A tyrosine on a helix marks this site on a bacterial rhodanese-like domain-containing protein. Near it are charged residues, strands bearing isoleucines, and loops with exposed backbone. The binder is a nanobody, numbered sequentially along its chain. All structures and binding effects here come from models and are not experimental findings.

Target sequence: MVVTSISRDEINSKLNKGEKIILVEALPKKYYDDMHLPGAINIPHDEVDRLAPQLLPDRSAEIIVYCASLPCPNSEIAAKRLMTLGYSNVKEYREGKQDWHEAGLPVVEQPR

Starting nanobody: EVQLVESGGGLVQAGGSLRLSCVASGIGANTNIMAWYRQPPGNERDWVATIIYDGTNYADSVKGRFTVSRDNAKNTLYLQMNSLEPEDTATYYCWDIARQIWGQGTLVTVSS

Computed backbone of the complex, before any changes:
Amino acid sequence: MVVTSISRDEINSKLNKGEKIILVEALPKKYYDDMHLPGAINIPHDEVDRLAPQLLPDRSAEIIVYCASLPCPNSEIAAKRLMTLGYSNVKEYREGKQDWHEAGLPVVEQPR
Amino acid sequence: EVQLVESGGGLVQAGGSLRLSCVASGIGANTNIMAWYRQPPGNERDWVATIIYDGTNYADSVKGRFTVSRDNAKNTLYLQMNSLEPEDTATYYCWDIARQIWGQGTLVTVSS
Repeated sequence: MVVTSISRDEINSKLNKGEKIILVEALPKKYYDDMHLPGAINIPHDEVDRLAPQLLPDRSAEIIVYCASLPCPNSEIAAKRLMTLGYSNVKEYREGKQDWHEAGLPVVEQPR
Repeated sequence: EVQLVESGGGLVQAGGSLRLSCVASGIGANTNIMAWYRQPPGNERDWVATIIYDGTNYADSVKGRFTVSRDNAKNTLYLQMNSLEPEDTATYYCWDIARQIWGQGTLVTVSS
């Protein structure tokens, strides 16, 4: 099972065009609370079976899964699990939120 | 900052109907990625319904009786509740999933 990749610049382009994409952070809640992409929802990689039916009602929606950085396995695991559950348009942003943040793009951060 | 304010709660007889509203206000407010939860007296918050763009899903206990919708022009999320039962008694909250912001809640009491 191969997960299609999507780049930072392509995601940013879709957001700027107002495309209806769903960004999913596959990290534990504490990391999501610390920092995440604007509009992203949190579905930790080991909670996909429980949370996806509640939080991802449209199985044909464009879903982009990311985690911290290239070495982080969580986004691939979550993306493959979503595909197994019948989500037909799942992509992985492999470079993750570190790449997004280093590029100077806006993030949502919790106040210190 | 974004704020959520629920309204429309009250006392209703079993079998009756209520329509709850959740108004999102503030810079960047929208109702694109939202959910309804409820907290019965003395219990934890339970998921009720999710609406993300055009996708909707419902808890089994409310399917066929509750309908979630939105009016984008008013930044308002609705929950139409029909065929109400005493176990629907709870404080109802809207939740901005991406921003992790709760409203104040609106109390619904269903009398037998």

At the start, the binder's CDR2 lies against target K20, I21, I22 and the stretch from P53 to P57. Framework W47 touches target Q54, and CDR3 meets target Y32, G39 and I41.

## Tyrosine at 33

Q: What does I33→Y do in CDR1?

A: Predicted affinity decreases. Binder I33 only grazes target G39 and I41, and with tyrosine the model cannot place the nanobody reliably. The ring may be too bulky here.

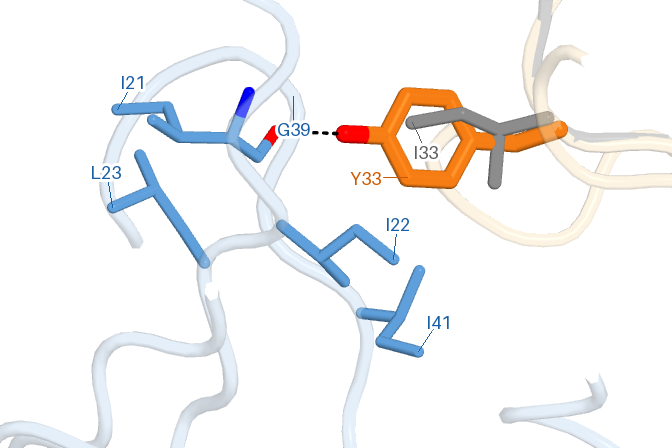
I33→Y near target I22, G39 and I41, with the old side chain gray, the new one orange and the target's residues blue. Only one of the repeated predictions is pictured each time, with dashes for its possible hydrogen bonds; only those that persist from model to model count as bonds in the text.

## Proline at 98

Q: How does A98→P fare in CDR3?

A: It scores below the starting design. Binder A98 makes a backbone hydrogen bond to target Y32 and rests against G39. The variant has no dependable pose, so its contacts offer no explanation.

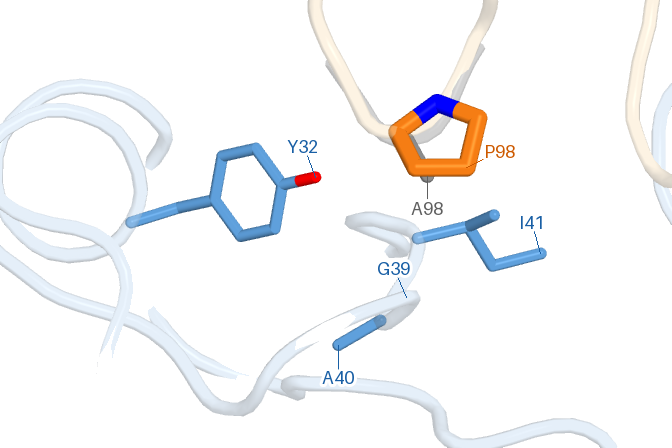
A98→P beside target Y32, G39 and I41.

## Valine at 52

Q: What follows from I52→V in CDR2?

A: Predicted affinity increases, and the swap is kept. Isoleucine touches target I22, while valine touches both I22 and P57. Losing one carbon may let the loop settle closer to this nonpolar patch.

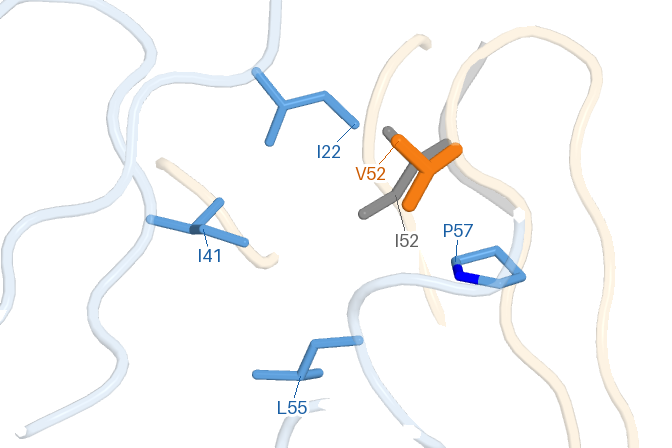
I52→V with target I22, L55 and P57.

## Glutamate at 100

Q: What happens with Q100→E in CDR3?

A: The variant scores above the best design so far and replaces it. Like glutamine, glutamate lies against target Y32, but it adds a salt bridge to K29. That attraction seems to outweigh having the target's negative D33 nearby.

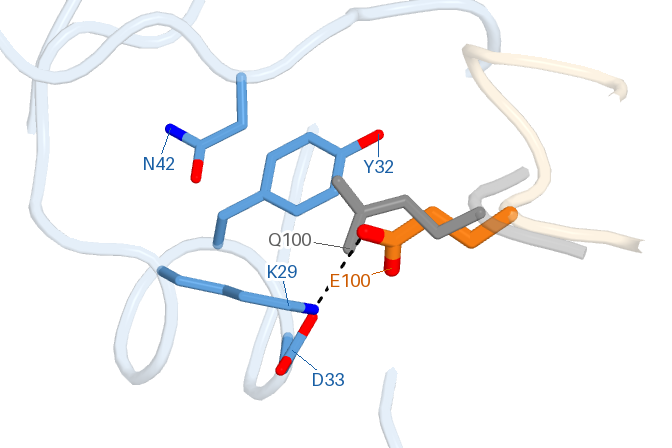
Q100→E among target K29, Y32 and D33.

## Position 33 in a new setting

Q: With binder V52 and E100 in place, what does I33→Y do?

A: Predicted affinity decreases sharply. Isoleucine's light touch on target G39 and I41 again gives way to an uncertain pose. A loss in both settings suggests limited room at this position.

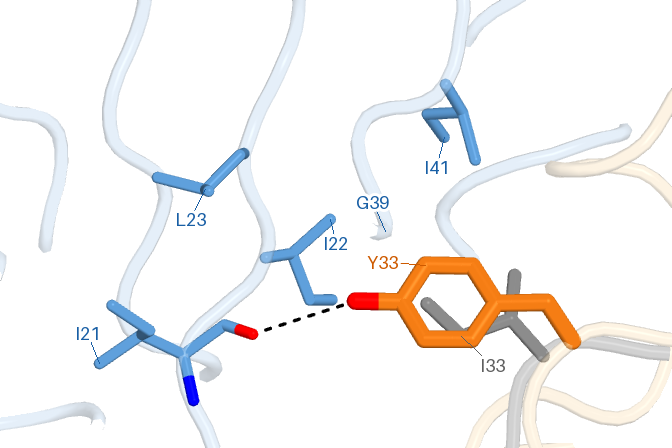
I33→Y near target I21, I22, G39 and I41.

## Aspartate at 97

Q: What is the effect of I97→D in CDR3?

A: This variant scores far below the best design so far. Binder I97 nestles against target I41 and L55, and with aspartate no reliable complex emerges. Burying a charge against those hydrophobic side chains is probably costly.

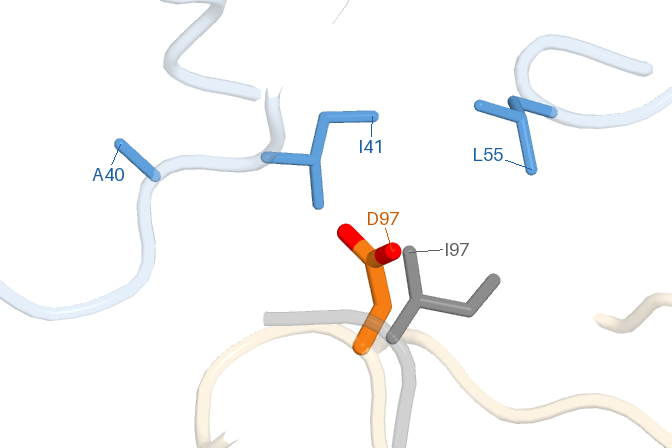
I97→D laid onto the earlier design's pose, with target A40, I41 and L55.

## Threonine at 53

Q: How does Y53→T play out in CDR2?

A: There is a large decrease in predicted affinity. Binder Y53 covers target K20 and I22 and hydrogen-bonds to the backbone of I21. The threonine variant cannot be placed with confidence, and its side chain is probably too short for those jobs.

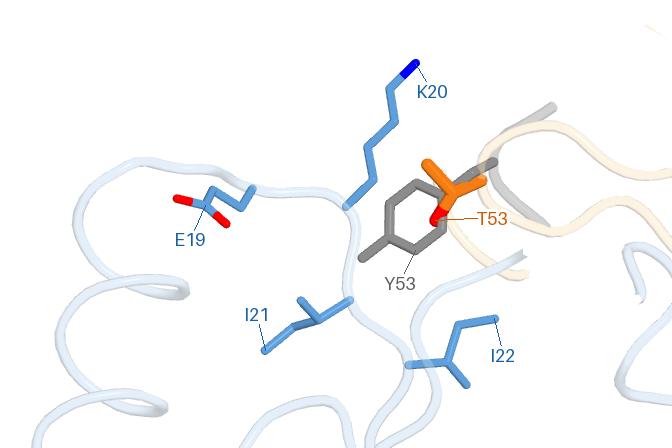
Y53→T laid onto the earlier design's pose, with target K20, I21 and I22.

## Tryptophan at 53

Q: And Y53→W?

A: Predicted affinity increases, so W53 joins V52 and E100 in the best design so far. Tryptophan preserves the contacts with target K20 and I22 and the hydrogen bond to the I21 backbone. Since the partners are unchanged, they do not explain the gain, though the broader ring may cover them more fully.

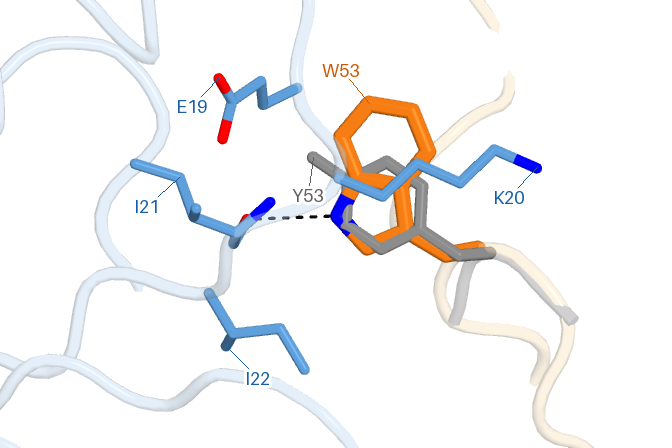
Y53→W against target K20, I21 and I22.

## Isoleucine at 31

Q: What comes of T31→I in CDR1?

A: Predicted affinity holds about level, and T31 stays. Neither side chain makes lasting contact with the target, so the added hydrophobic surface appears to have nothing to meet.

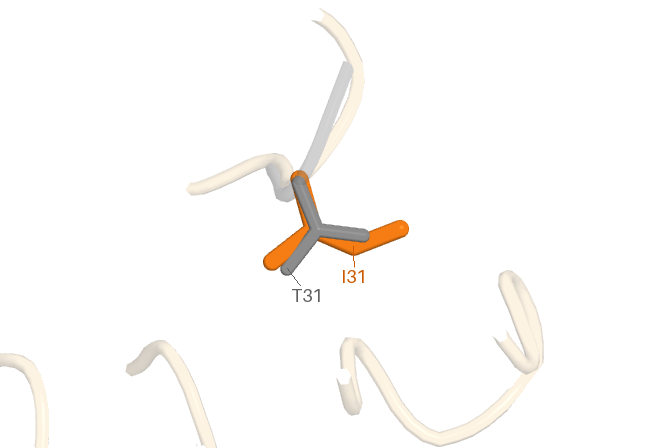
T31→I, with no target residue near enough to draw.

## Position 98 in a new setting

Q: Now that the binder carries V52, W53 and E100, how does A98→P fare?

A: It scores about even with the best design so far and is not kept. Proline retains alanine's backbone hydrogen bond to target Y32 and its contact with G39, and adds a backbone bond to H36. However, binder T50 loses its packing against target Q54 and P57, and binder I97 loses target L55. These changes may cancel. The same swap lowered predicted affinity earlier, so its effect seems to depend on the rest of the design.

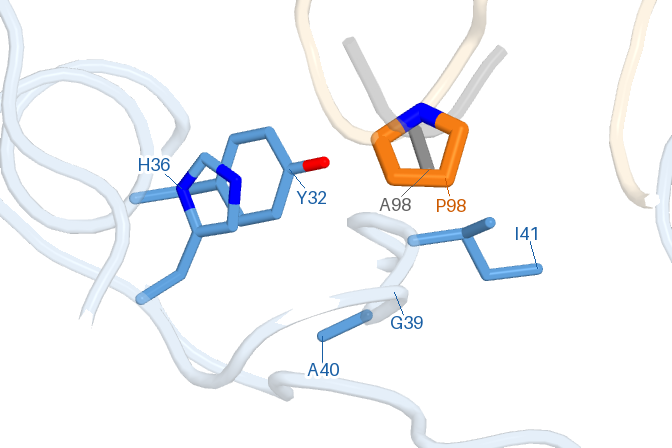
A98→P with target Y32, H36 and G39.

## Glutamate at 97

Q: What does I97→E do?

A: Predicted affinity decreases steeply. Isoleucine's fit against target I41 and L55 is replaced by an unresolved pose. Glutamate is longer than aspartate yet fares similarly, which points to their shared charge.

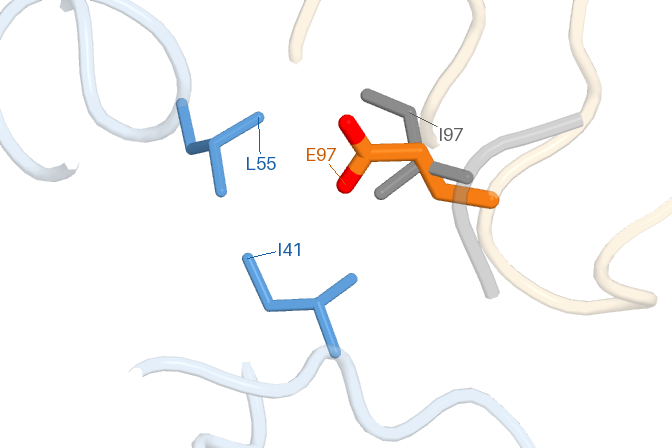
I97→E laid onto the earlier design's pose, with target I41 and L55.

## Threonine at 97

Q: What about I97→T?

A: Predicted affinity is essentially unchanged, and I97 stays. Threonine keeps target I41 but no longer reaches L55. Elsewhere, binder I33 gains contact with target I41, while binder T50 loses its packing against Q54. Threonine is uncharged and branched like isoleucine, which may be why it is tolerated where the acids are not.

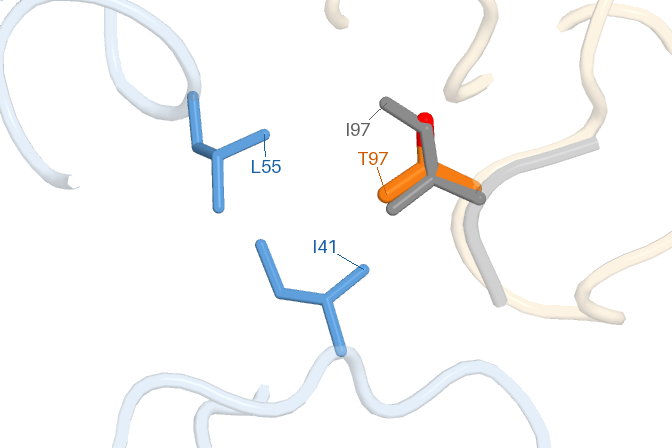
I97→T beside target I41 and L55.

## Glycine at 57, glutamine at 100

Q: What happens when N57→G in CDR2 comes together with E100→Q?

A: The pair scores above the best design so far, and both swaps are kept. Binder N57 hydrogen-bonds to the backbone of target P53, whereas glycine merely brushes P57. Glutamine at 100 stays against target Y32, trades the K29 salt bridge for a hydrogen bond, and removes the like charge beside D33. Binder T50 also loses its packing against target Q54.

Glycine may relax the loop, and glutamine may ease repulsion, but neither swap can be credited alone. Glutamate, after all, scored above glutamine when that was the only difference.

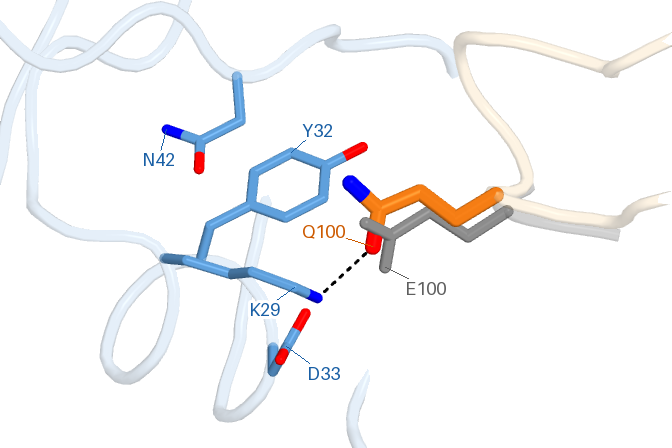
E100→Q among target K29, Y32 and D33.

## Methionine at 50

Q: How does T50→M affect the design?

A: A large decrease in predicted affinity follows. Binder T50, in CDR2, hydrogen-bonds to the backbone of target Q54 and tucks against L55 and P57. With methionine the model finds no convincing arrangement. That side chain lacks the hydroxyl and may be too long for the space.

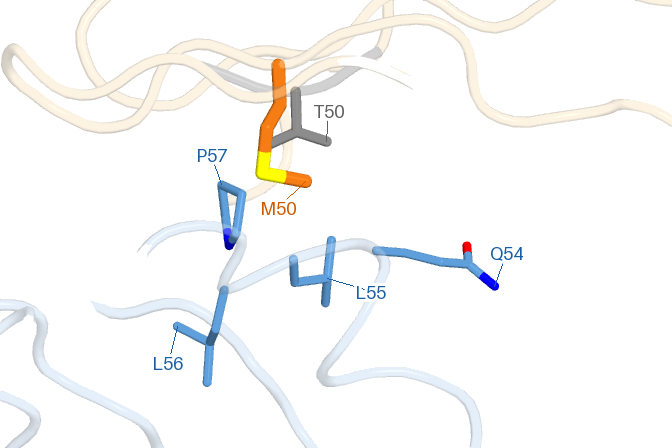
T50→M near target Q54, L55 and P57.

## Valine at 100

Q: Where does Q100→V land?

A: It scores below the best design so far. Valine still touches target Y32 but cannot make glutamine's hydrogen bond to K29. Contact with the ring alone seems to be worth less than also giving the lysine a polar partner.

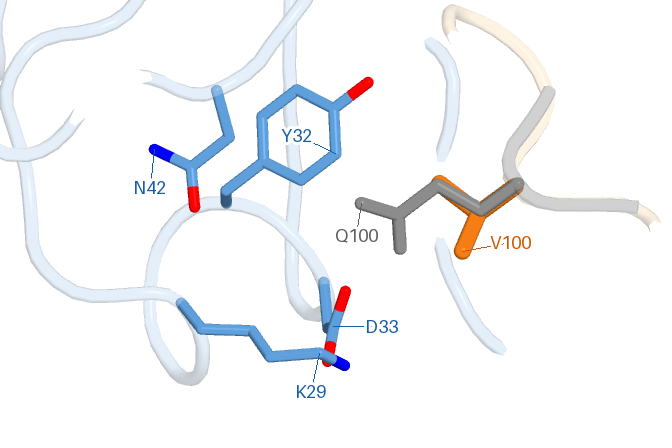
Q100→V with target K29 and Y32.

## Threonine at 55, lysine at 100

Q: What do G55→T in CDR2 and Q100→K do together?

A: Predicted affinity decreases greatly. Binder G55 only skims target P57 and D58, while threonine presses against both and hydrogen-bonds to D58. Lysine at 100 keeps target Y32 but replaces the hydrogen bond to K29 with a nearby like charge. Binder W53 also loses target I22. Repulsion and a displaced CDR2 are both plausible causes, and this variant cannot separate them.

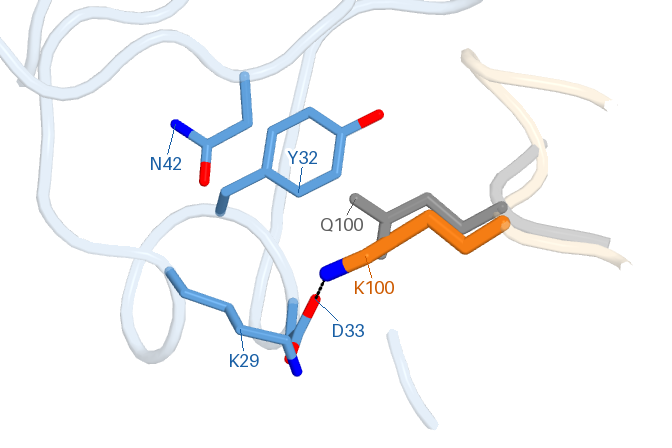
Q100→K among target K29, Y32 and D33.

## What the target wants

The best design overall carries I52→V, Y53→W and N57→G, with position 100 back at glutamine. It scores far above the start, and its modelled interface is confident.

Final nanobody: EVQLVESGGGLVQAGGSLRLSCVASGIGANTNIMAWYRQPPGNERDWVATIVWDGTGYADSVKGRFTVSRDNAKNTLYLQMNSLEPEDTATYYCWDIARQIWGQGTLVTVSS

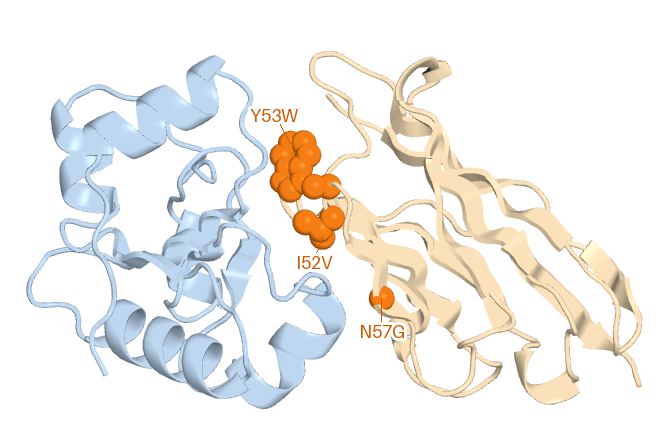
The whole final complex, with the target pale blue, the binder pale orange and side chains that differ from the start as orange spheres.

In CDR2, the predictions favor a small hydrogen-bonding threonine at 50 for the target's Q54 backbone, a compact valine at 52 for I22 and P57, and a large aromatic at 53 to span K20 and I22 and bond to the I21 backbone. Glycine at 57 is supported only alongside Q100. Binder W47 against target Q54 and the salt bridge from binder D54 to target K20 also contribute contacts, though neither position is varied.

In CDR3, they favor an uncharged, branched residue at 97 against target I41, and a backbone at 98 that bonds to Y32. Position 100 is best served by glutamine or glutamate lying against Y32 and pairing with K29.

The predictions argue against tyrosine at 33, methionine at 50, threonine at 53, acids at 97 and valine at 100, as well as T55 combined with K100. Proline at 98 and isoleucine at 31 bring no predicted gain.